# Fitting a minibinder to the helical face of a DUF3231 protein

The target, a DUF3231 family protein from Clostridia, offers a largely hydrophobic surface that runs along a helix, past a tyrosine, to a loop bearing a tryptophan. A 65-residue minibinder covers this surface with its second and third helices.

Target sequence: MILKAIRSSITNDEIRSMWTGILKEAVETLDNYIKYLKLKGWLNIPPSYPHIPSGTNEKIDTGEAFFLWDHLAFRNDNIELTQHFYAYANDVDFKILLKEGLEETLKKQAKMLEKELRKFGIPLPVRPPNVIPSVENTHIMHDDNIFRQLFFGVQGAVIIHAHALLKSTTNDRIRKIFKDLLISEVNIQDNLILFGKFKGWLNPAPEYGTST

Starting binder sequence: SVDIEKVMDEEMEIFKEYKREGKSSQDFAEAVIDLIEKNKLDKYPEKLQIFINRSFILIFLFVVN

Folding the sequences together gives this model.
Amino acid sequence: MILKAIRSSITNDEIRSMWTGILKEAVETLDNYIKYLKLKGWLNIPPSYPHIPSGTNEKIDTGEAFFLWDHLAFRNDNIELTQHFYAYANDVDFKILLKEGLEETLKKQAKMLEKELRKFGIPLPVRPPNVIPSVENTHIMHDDNIFRQLFFGVQGAVIIHAHALLKSTTNDRIRKIFKDLLISEVNIQDNLILFGKFKGWLNPAPEYGTST
Amino acid sequence: SVDIEKVMDEEMEIFKEYKREGKSSQDFAEAVIDLIEKNKLDKYPEKLQIFINRSFILIFLFVVN
């Protein structure tokens, strides 16, 4: 519902900012609620992850271990896809945006998640090649189409982060990792909306009585 | 024993009332906690988990509606 409201308000920056603020409030309320349920001992304790290295002073449950692994696999997929997007994109501003997202967001998040997996003794998922492919005919994919694929992917990532946040009830620090990833993704989504409006690459929701 | 469906119905009525009154999502979460205590749901672990799982969804929906 929040994602549909944000999509429906692409053309009105003030309404979208209100819905983004609402999402951030929901996350804070749910995090506080989980902390209180833990304090009361009201949460059903999931099985502990059993392969944590000796000397590690934190515990996580099997679900939290899975979500850490799944997120690294997901970020690795996003890195590979973004490398392809960068290779095909022709617009200079868009290539800068893609490169910044690749280097300053995706690769940094993947490194942080990899550090966490190693800390808890979780096997690493398969890593993609760290190369931008060489392409000869970039006109096969139009930049506006690439942008809309990127935008759809960011919307999906928001949902994935939210699900992991709600299910990470044992370790407050691990839940905060997913909270921070969610907030980061929502901010990226807002920046993409502004960028797409600047380029004319968004398909805003139709208004009554107007032509597309 | 406790009738979990009746507690869930009461939760939904509180949801509707708090939305009409413009109460915060934190206010609703506290009301959910009060329902758990009022009905002693901690005495019924399986029913408590069903209620908590639903409450995550309702708290989220409270903010977005």
């Amino acid at each position: 519902m929040i994602l549909k409201a944000i999509r429906s308000s692409i053309t009105n920056d003030e309404i979208r900012s209100m819905w983004t603020g609402i999402l951030k409030e929901a996350v804070e309320t749910l995090d506080n609620y989980i902390k209180y349920l833990k304090l009361k001992g009201w949460l059903n304790i999931p099985p502990s992850y059993p392969h944590i290295p000796s000397g590690t002073n934190e515990k996580i449950d099997t679900g939290e271990a899975f979500f850490l692994w799944d997120h690294l696999a997901f970020r690795n997929d996003n890195i590979e896809l973004t490398q392809h997007f960068y290779a095909y994109a022709n617009d200079v501003d868009f290539k800068i945006l893609l490169k910044e997202g690749l280097e300053e967001t995706l690769k940094k998040q993947a490194k942080m998640l990899e550090k966490e997996l190693r800390k808890f003794g979780i096997p690493l998922p398969v890593r993609p090649p760290n190369v931008i492919p060489s392409v000869e005919n970039t006109h096969i994919m139009h930049d506006d189409n690439i942008f809309r694929q990127l935008f759809f992917g960011v919307q999906g990532a928001v949902i994935i982060h939210a699900h992991a946040l709600l299910k990470s009830t044992t370790n407050d620090r691990i839940r905060k990792i997913f909270k921070d990833l969610l907030i980061s993704e929502v901010n990226i989504q807002d920046n993409l909306i502004l960028f797409g409006k600047f380029k004319g690459w968004l398909n805003p929701a139709p208004e009554y009585g107007t032509s597309t | 024993s406790v009738d979990i469906e009746k507690v869930m119905d009461e939760e939904m009525e509180i949801f509707k009332e708090y939305k009409r009154e413009g109460k915060s999502s934190q206010d609703f979460a506290e009301a959910v906690i009060d329902l758990i205590e009022k009905n002693k749901l901690d005495k019924y672990p399986e029913k408590l988990q069903i209620f908590i799982n639903r409450s995550f969804i309702l708290i989220f929906l409270f903010v977005v509606n």

All structures here are computer models, and each effect on binding is a prediction drawn from them rather than a measurement. Every trial edits the parent sequence, meaning the best design so far, and is compared with it.

## Beside the target's tryptophan and tyrosine

Trial 1, I52M, is predicted to be strongly deleterious. In the parent sequence, I52 on binder helix 3 rests against target L37 and W42, whereas the methionine variant cannot be placed reliably on the target. Both side chains are hydrophobic, so the compact, branched shape of isoleucine probably matters.

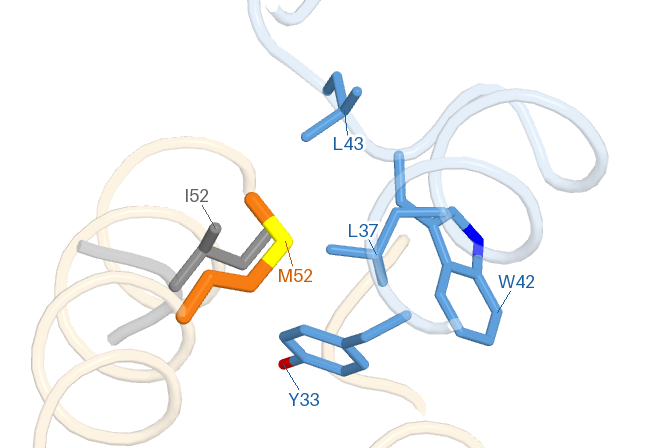
Binder edit I52M near target Y33, L37, W42 and L43, with the old side chain gray, the new one orange and target residues blue. Throughout, dashed lines are the polar contacts of just the one model drawn; the discussion ignores those that don't recur across predictions.

Trial 2 makes I36V, on helix 2, and is predicted to be neutral. Valine, one carbon smaller, still reaches target W42. Binder S55 loses its hydrogen bond and packing with target Y33, at no evident net cost. The parent sequence keeps isoleucine.

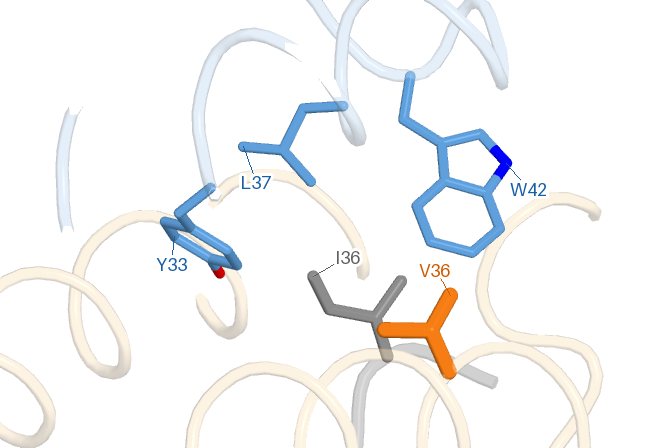
Binder edit I36V beside target Y33, L37 and W42.

In trial 3, S55L+F56K+I59L is predicted to weaken binding greatly. The original helix 3 residues all touch target Y33, and binder F56 also meets target I34 and L37. The variant has no dependable bound model. A charge in this nonpolar patch is a plausible cause, though the edits cannot be separated.

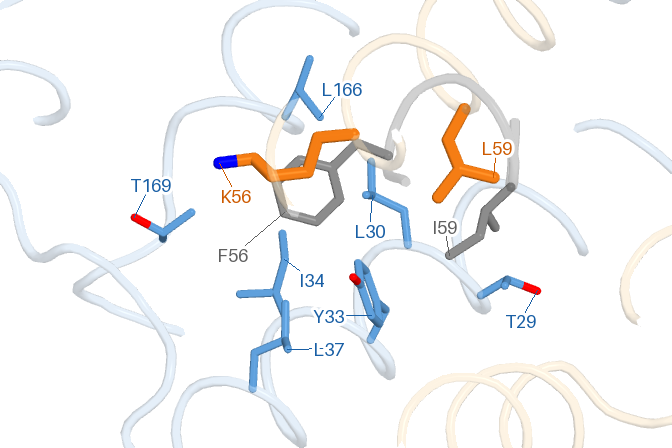
Binder edits F56K and I59L among target L30, Y33, I34 and L37.

## Along helix 3 to the binder's tail

N65R, in trial 4, is predicted to be neutral and is not kept. Neither asparagine nor arginine makes a lasting target contact from the binder's last position, which may explain the indifference.

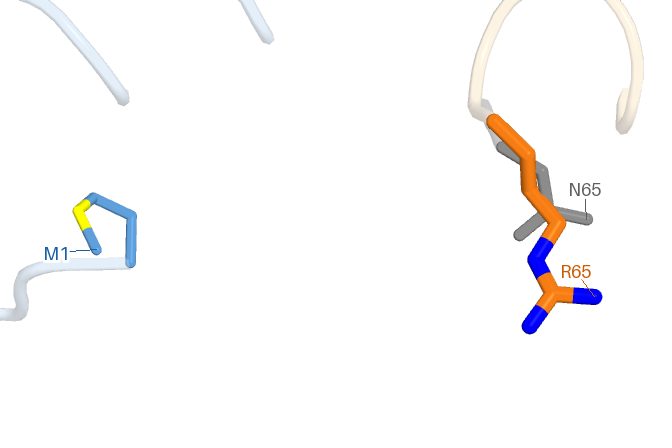
Binder edit N65R shown with target M1.

Trial 5, Q49N+I59S, is predicted to be highly deleterious. Binder Q49 hydrogen-bonds to the backbone of target W42 and N44, while binder I59 lies against target L30 and Y33. After the edits, the binding geometry is uncertain. Asparagine may be too short to reach the loop, and serine offers little nonpolar surface.

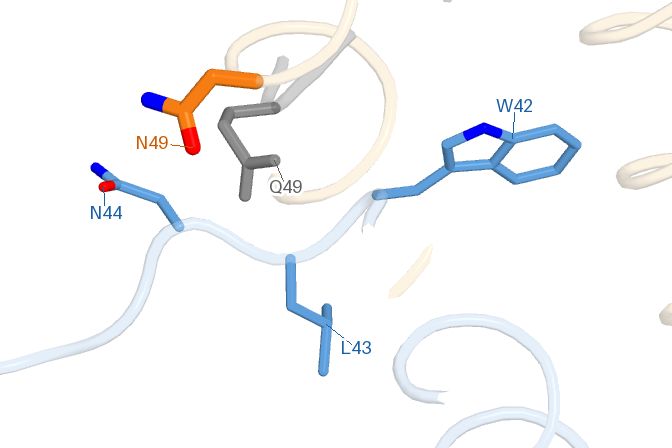
Binder edit Q49N at target W42, L43 and N44.

Trial 6, D42E+F56I+V64E, is predicted to be beneficial. At binder position 56, isoleucine keeps contact with target Y33 and I34, gives up L37 and reaches L30 and L166. Binder F60 also gains target L166. The new loop glutamates only graze the target: E42 at W42, where aspartate had packed, and E64 at W19, replacing valine's contacts with M1 and I2.

Elsewhere, binder V63 trades target A26 for I2, and binder S25 loses its hydrogen bond to target E25. Helix 3 may sit better overall, but no single edit can take the credit. All three enter the parent sequence.

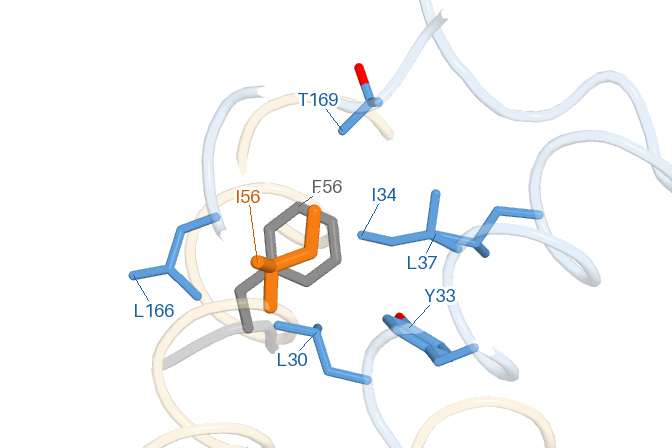
Binder edit F56I among target L30, Y33, I34, L37 and L166.

In trial 7, F51I+V63A is predicted to strengthen binding, and both edits are carried forward. Binder position 51 has no persistent target contact before or after. Near the end of helix 3, A63 keeps valine's contact with target I2 and adds I22.

Binder A29 and I33 gain target Y33 and W42 respectively, and binder Q49 recovers its hydrogen bond to the W42 backbone. Binder V32, I52 and F60 lose target Y33, L43 and L30 respectively. These scattered changes suggest that the smaller side chains let the binder settle differently.

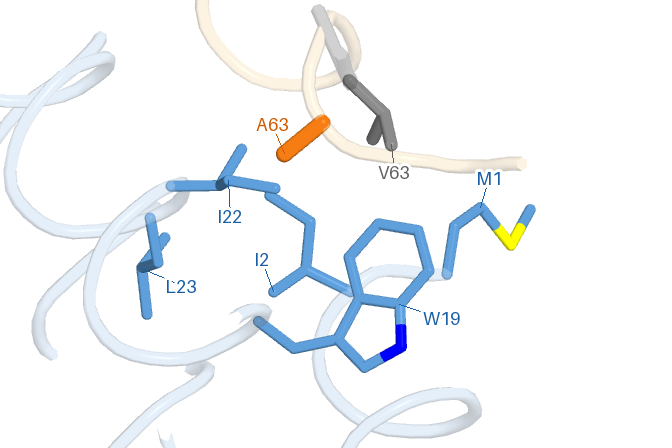
Binder edit V63A near target I2, W19, I22 and L23.

## The middle of the target helix and the adjoining patch

Trial 8 combines S25H+Q26L+A29L on helix 2 and is predicted to weaken binding sharply. The new residues keep the same target neighbors, but histidine lacks serine's hydrogen bond to target T29. Binder I59 also leaves target T29, L30 and Y33 for A26, so added bulk on helix 2 may be displacing helix 3.

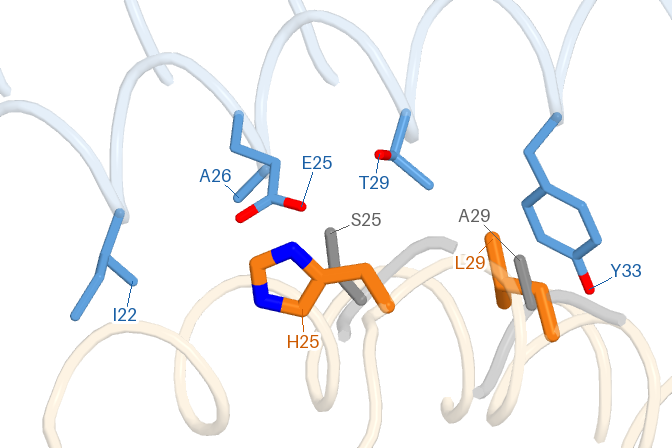
Binder edits S25H and A29L facing target A26, T29 and Y33.

I59K, in trial 9, is predicted to be severely deleterious. Isoleucine nestles among target T29, L30 and Y33, and with lysine no convincing complex emerges. The likely reason is the cost of burying a charge with no opposite charge to meet it.

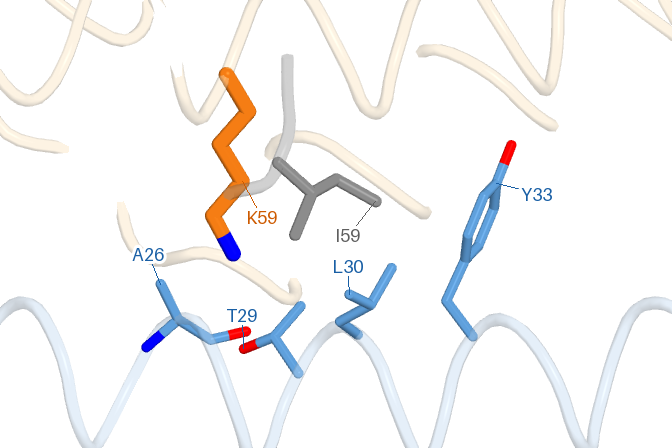
Binder edit I59K, overlaid on the parent's pose, near target T29, L30 and Y33.

F60L, in trial 10, is predicted to be beneficial and joins the parent sequence. Phenylalanine on helix 3 touches target L23, A162 and L166, while leucine keeps only A162 and L166. The contacts alone do not explain the gain, although the smaller side chain may fit this nonpolar patch with less strain.

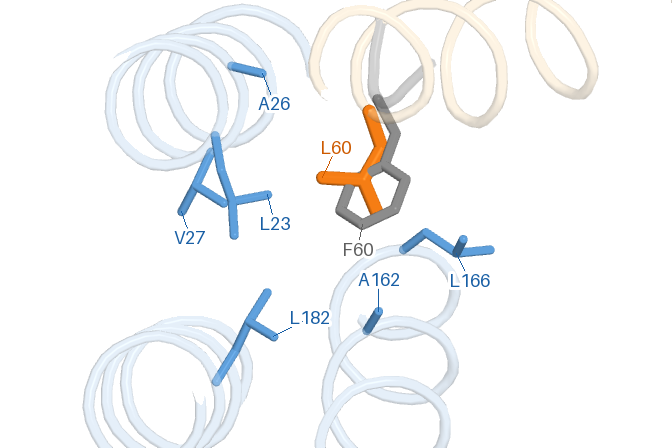
Binder edit F60L beside target L23, A162 and L166.

## Around the target loop and across both binder helices

For trial 11, Q26M+L48A is predicted to weaken binding substantially. Binder position 26 merely brushes target T29 either way. On helix 3, alanine loses leucine's hold on target W42, and binder I52 loses target L37. Although binder E42 now packs against W42, the missing leucine seems the likelier cause.

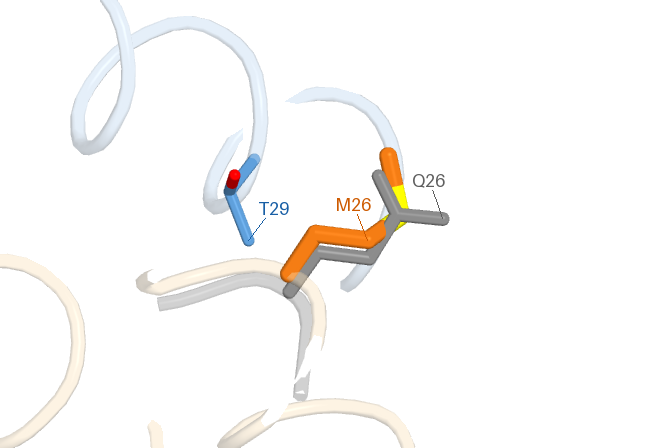
Binder edit Q26M next to target T29.

Trial 12, Q49F+S55W+N65M, is predicted to be strongly deleterious. In the parent sequence, Q49 hydrogen-bonds to the target loop, S55 hydrogen-bonds to target Y33, and N65 now leans on target W19. The variant's placement is unreliable. Phenylalanine cannot replace glutamine's hydrogen bonds, and tryptophan may crowd a space suited to serine.

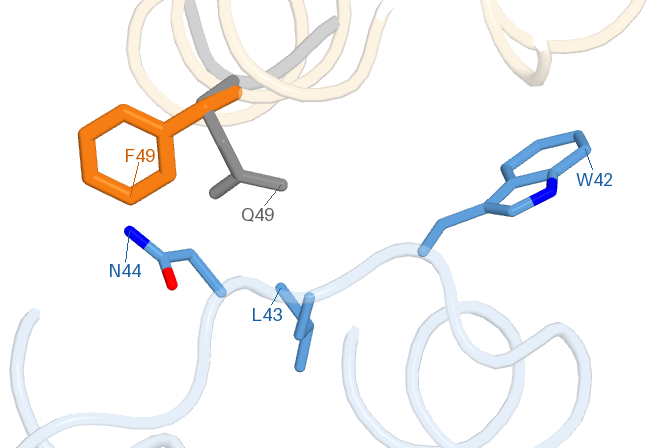
Binder edit Q49F, overlaid on the parent's pose, at target W42, L43 and N44.

With I33V+I36L+L60K, trial 13 is predicted to weaken binding greatly. Binder V33 keeps target Y36 but loses Y33 and W42, while binder L36 still meets W42. Binder K60 retains target L166 but loses A162. Gains elsewhere, including a salt bridge from binder E37 to target K40, do not compensate. Reduced packing and a charge in a nonpolar patch may both contribute.

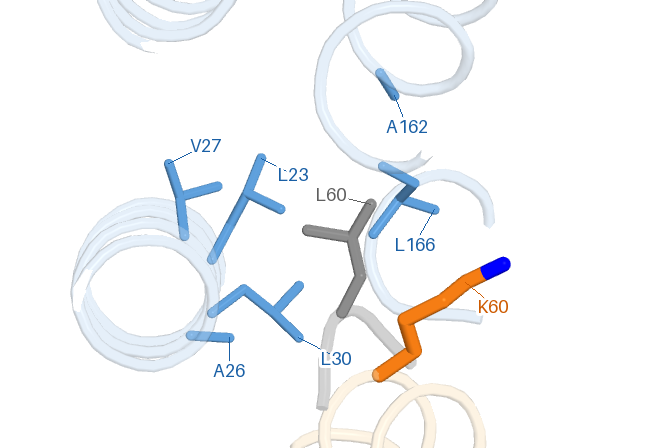
Binder edit L60K among target L23, L30, A162 and L166.

In trial 14, I36W+I57L is predicted to be highly deleterious. Binder I36 sits against target W42, and binder I57 just skims target L166. No trustworthy bound arrangement is found for the variant. Since valine is tolerated at position 36, tryptophan may simply be too large, though I57L could share the blame.

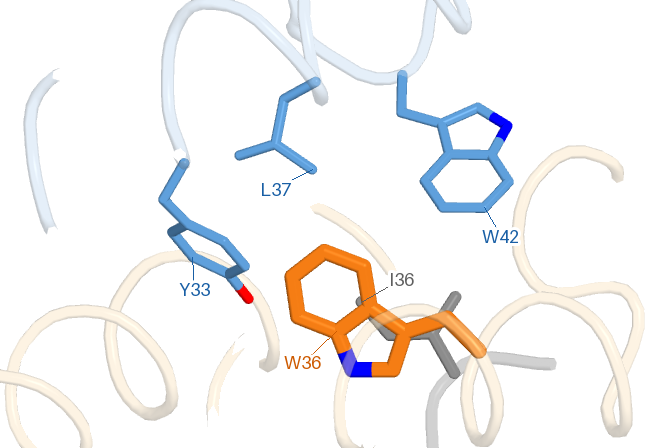
Binder edit I36W beside target Y33, L37 and W42.

Trial 15 introduces S25T+E37N+I52P, which is predicted to weaken binding severely. Beforehand, binder S25 hydrogen-bonds to target T29, and binder E37 and I52 both touch target W42. Afterward, the modelled complex is too uncertain to interpret. Proline is the natural suspect, since it lacks the backbone NH needed to continue helix 3, but it is not tested alone.

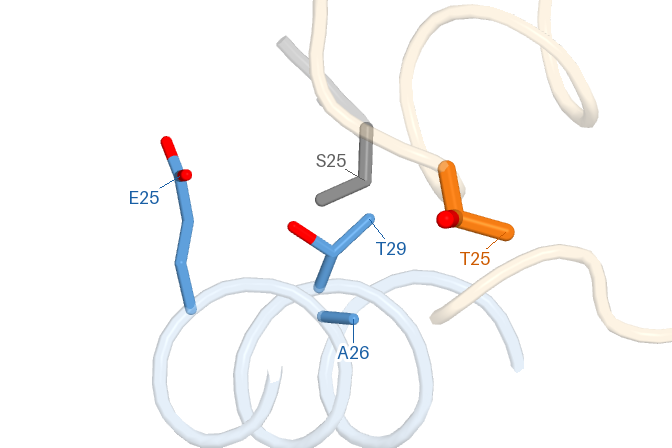
Binder edit S25T, overlaid on the parent's pose, near target E25, A26 and T29.

## The edge and center of the interface

Trial 16, N65Y, is predicted to be neutral. Tyrosine keeps the contact with target W19, adds A5 and S8, and hydrogen-bonds to S8, while binder L61 gains target M1. Extra contacts at a presumably mobile chain end need not improve a design, and the parent sequence stays unchanged.

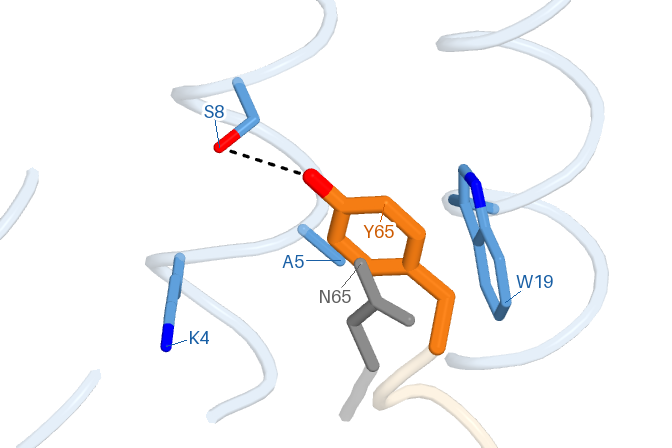
Binder edit N65Y near target A5, S8 and W19.

Q26A+A29L+I59E, in trial 17, is predicted to be strongly deleterious. Binder positions 26 and 29 keep their contacts, but E59 abandons target T29, L30 and Y33 for A26. Binder S25 also lets go of target A26 and T29, and a new salt bridge between binder E37 and target K40 does not offset the losses. As with lysine, charge at position 59 seems poorly accommodated.

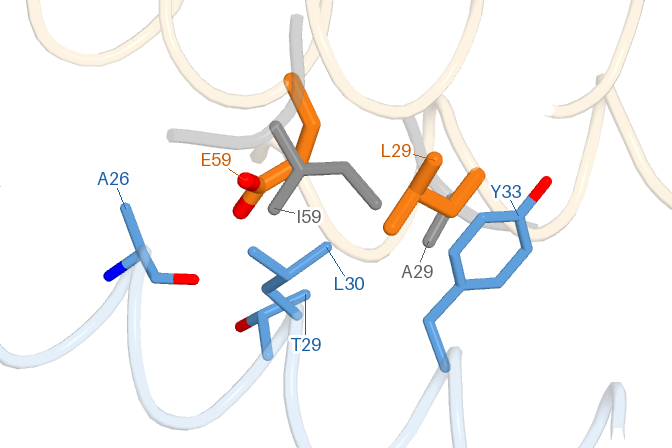
Binder edits I59E and A29L facing target A26, T29, L30 and Y33.

Trial 18, E37D+I59M, is predicted to weaken binding by a wide margin. Methionine keeps isoleucine's partners, target T29, L30 and Y33, but the shorter binder D37 scarcely reaches target W42. Binder S25 loses its hydrogen bond and packing with target T29, while new contacts form elsewhere, such as binder I56 with target L37. These mixed changes do not reveal which edit is responsible.

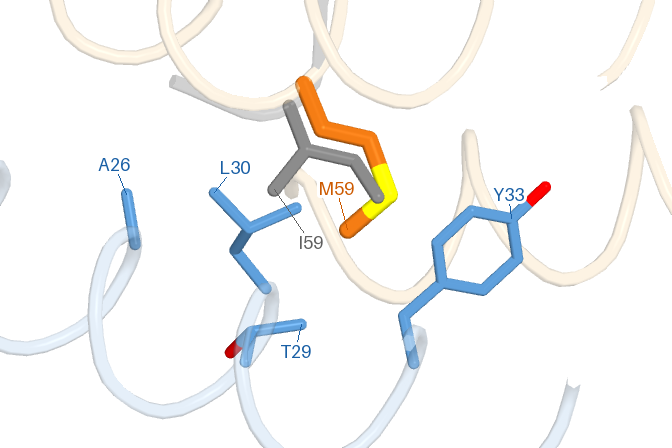
Binder edit I59M among target A26, T29, L30 and Y33.

## What this surface wants from a binder

The best design comes from trial 10. It carries D42E+F51I+F56I+F60L+V63A+V64E, has a confidently modelled interface, and is predicted to bind far better than the starting design.

Final binder sequence: SVDIEKVMDEEMEIFKEYKREGKSSQDFAEAVIDLIEKNKLEKYPEKLQIIINRSIILILLFAEN

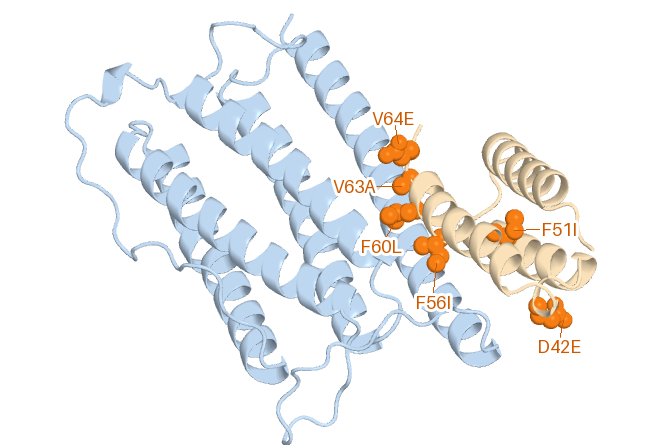
The final complex, with the target pale blue, the binder pale orange and the side chains that differ from the start as orange spheres.

The predictions favor medium-sized, branched hydrophobic side chains along binder helix 3: I52 against target L37 and W42, I56 and I59 against target L30 and Y33, and L60 against target A162 and L166. Single edits support the choices at 52, 59 and 60, whereas I56 and the small A63 are favored only as parts of combinations.

Around target W42, the predictions favor keeping binder I33 and L48, with isoleucine or valine at position 36. They also favor designs that retain binder Q49 for hydrogen bonds to the target loop, and the small, polar S25 and S55 beside target T29 and Y33, although none of these polar residues is edited alone.

The changes to avoid, on this computed evidence, are charges at binder positions 56, 59 and 60, methionine or proline at 52, and probably extra bulk at 25, 29, 36 and 55. Position 65 tolerates different side chains but offers no predicted gain.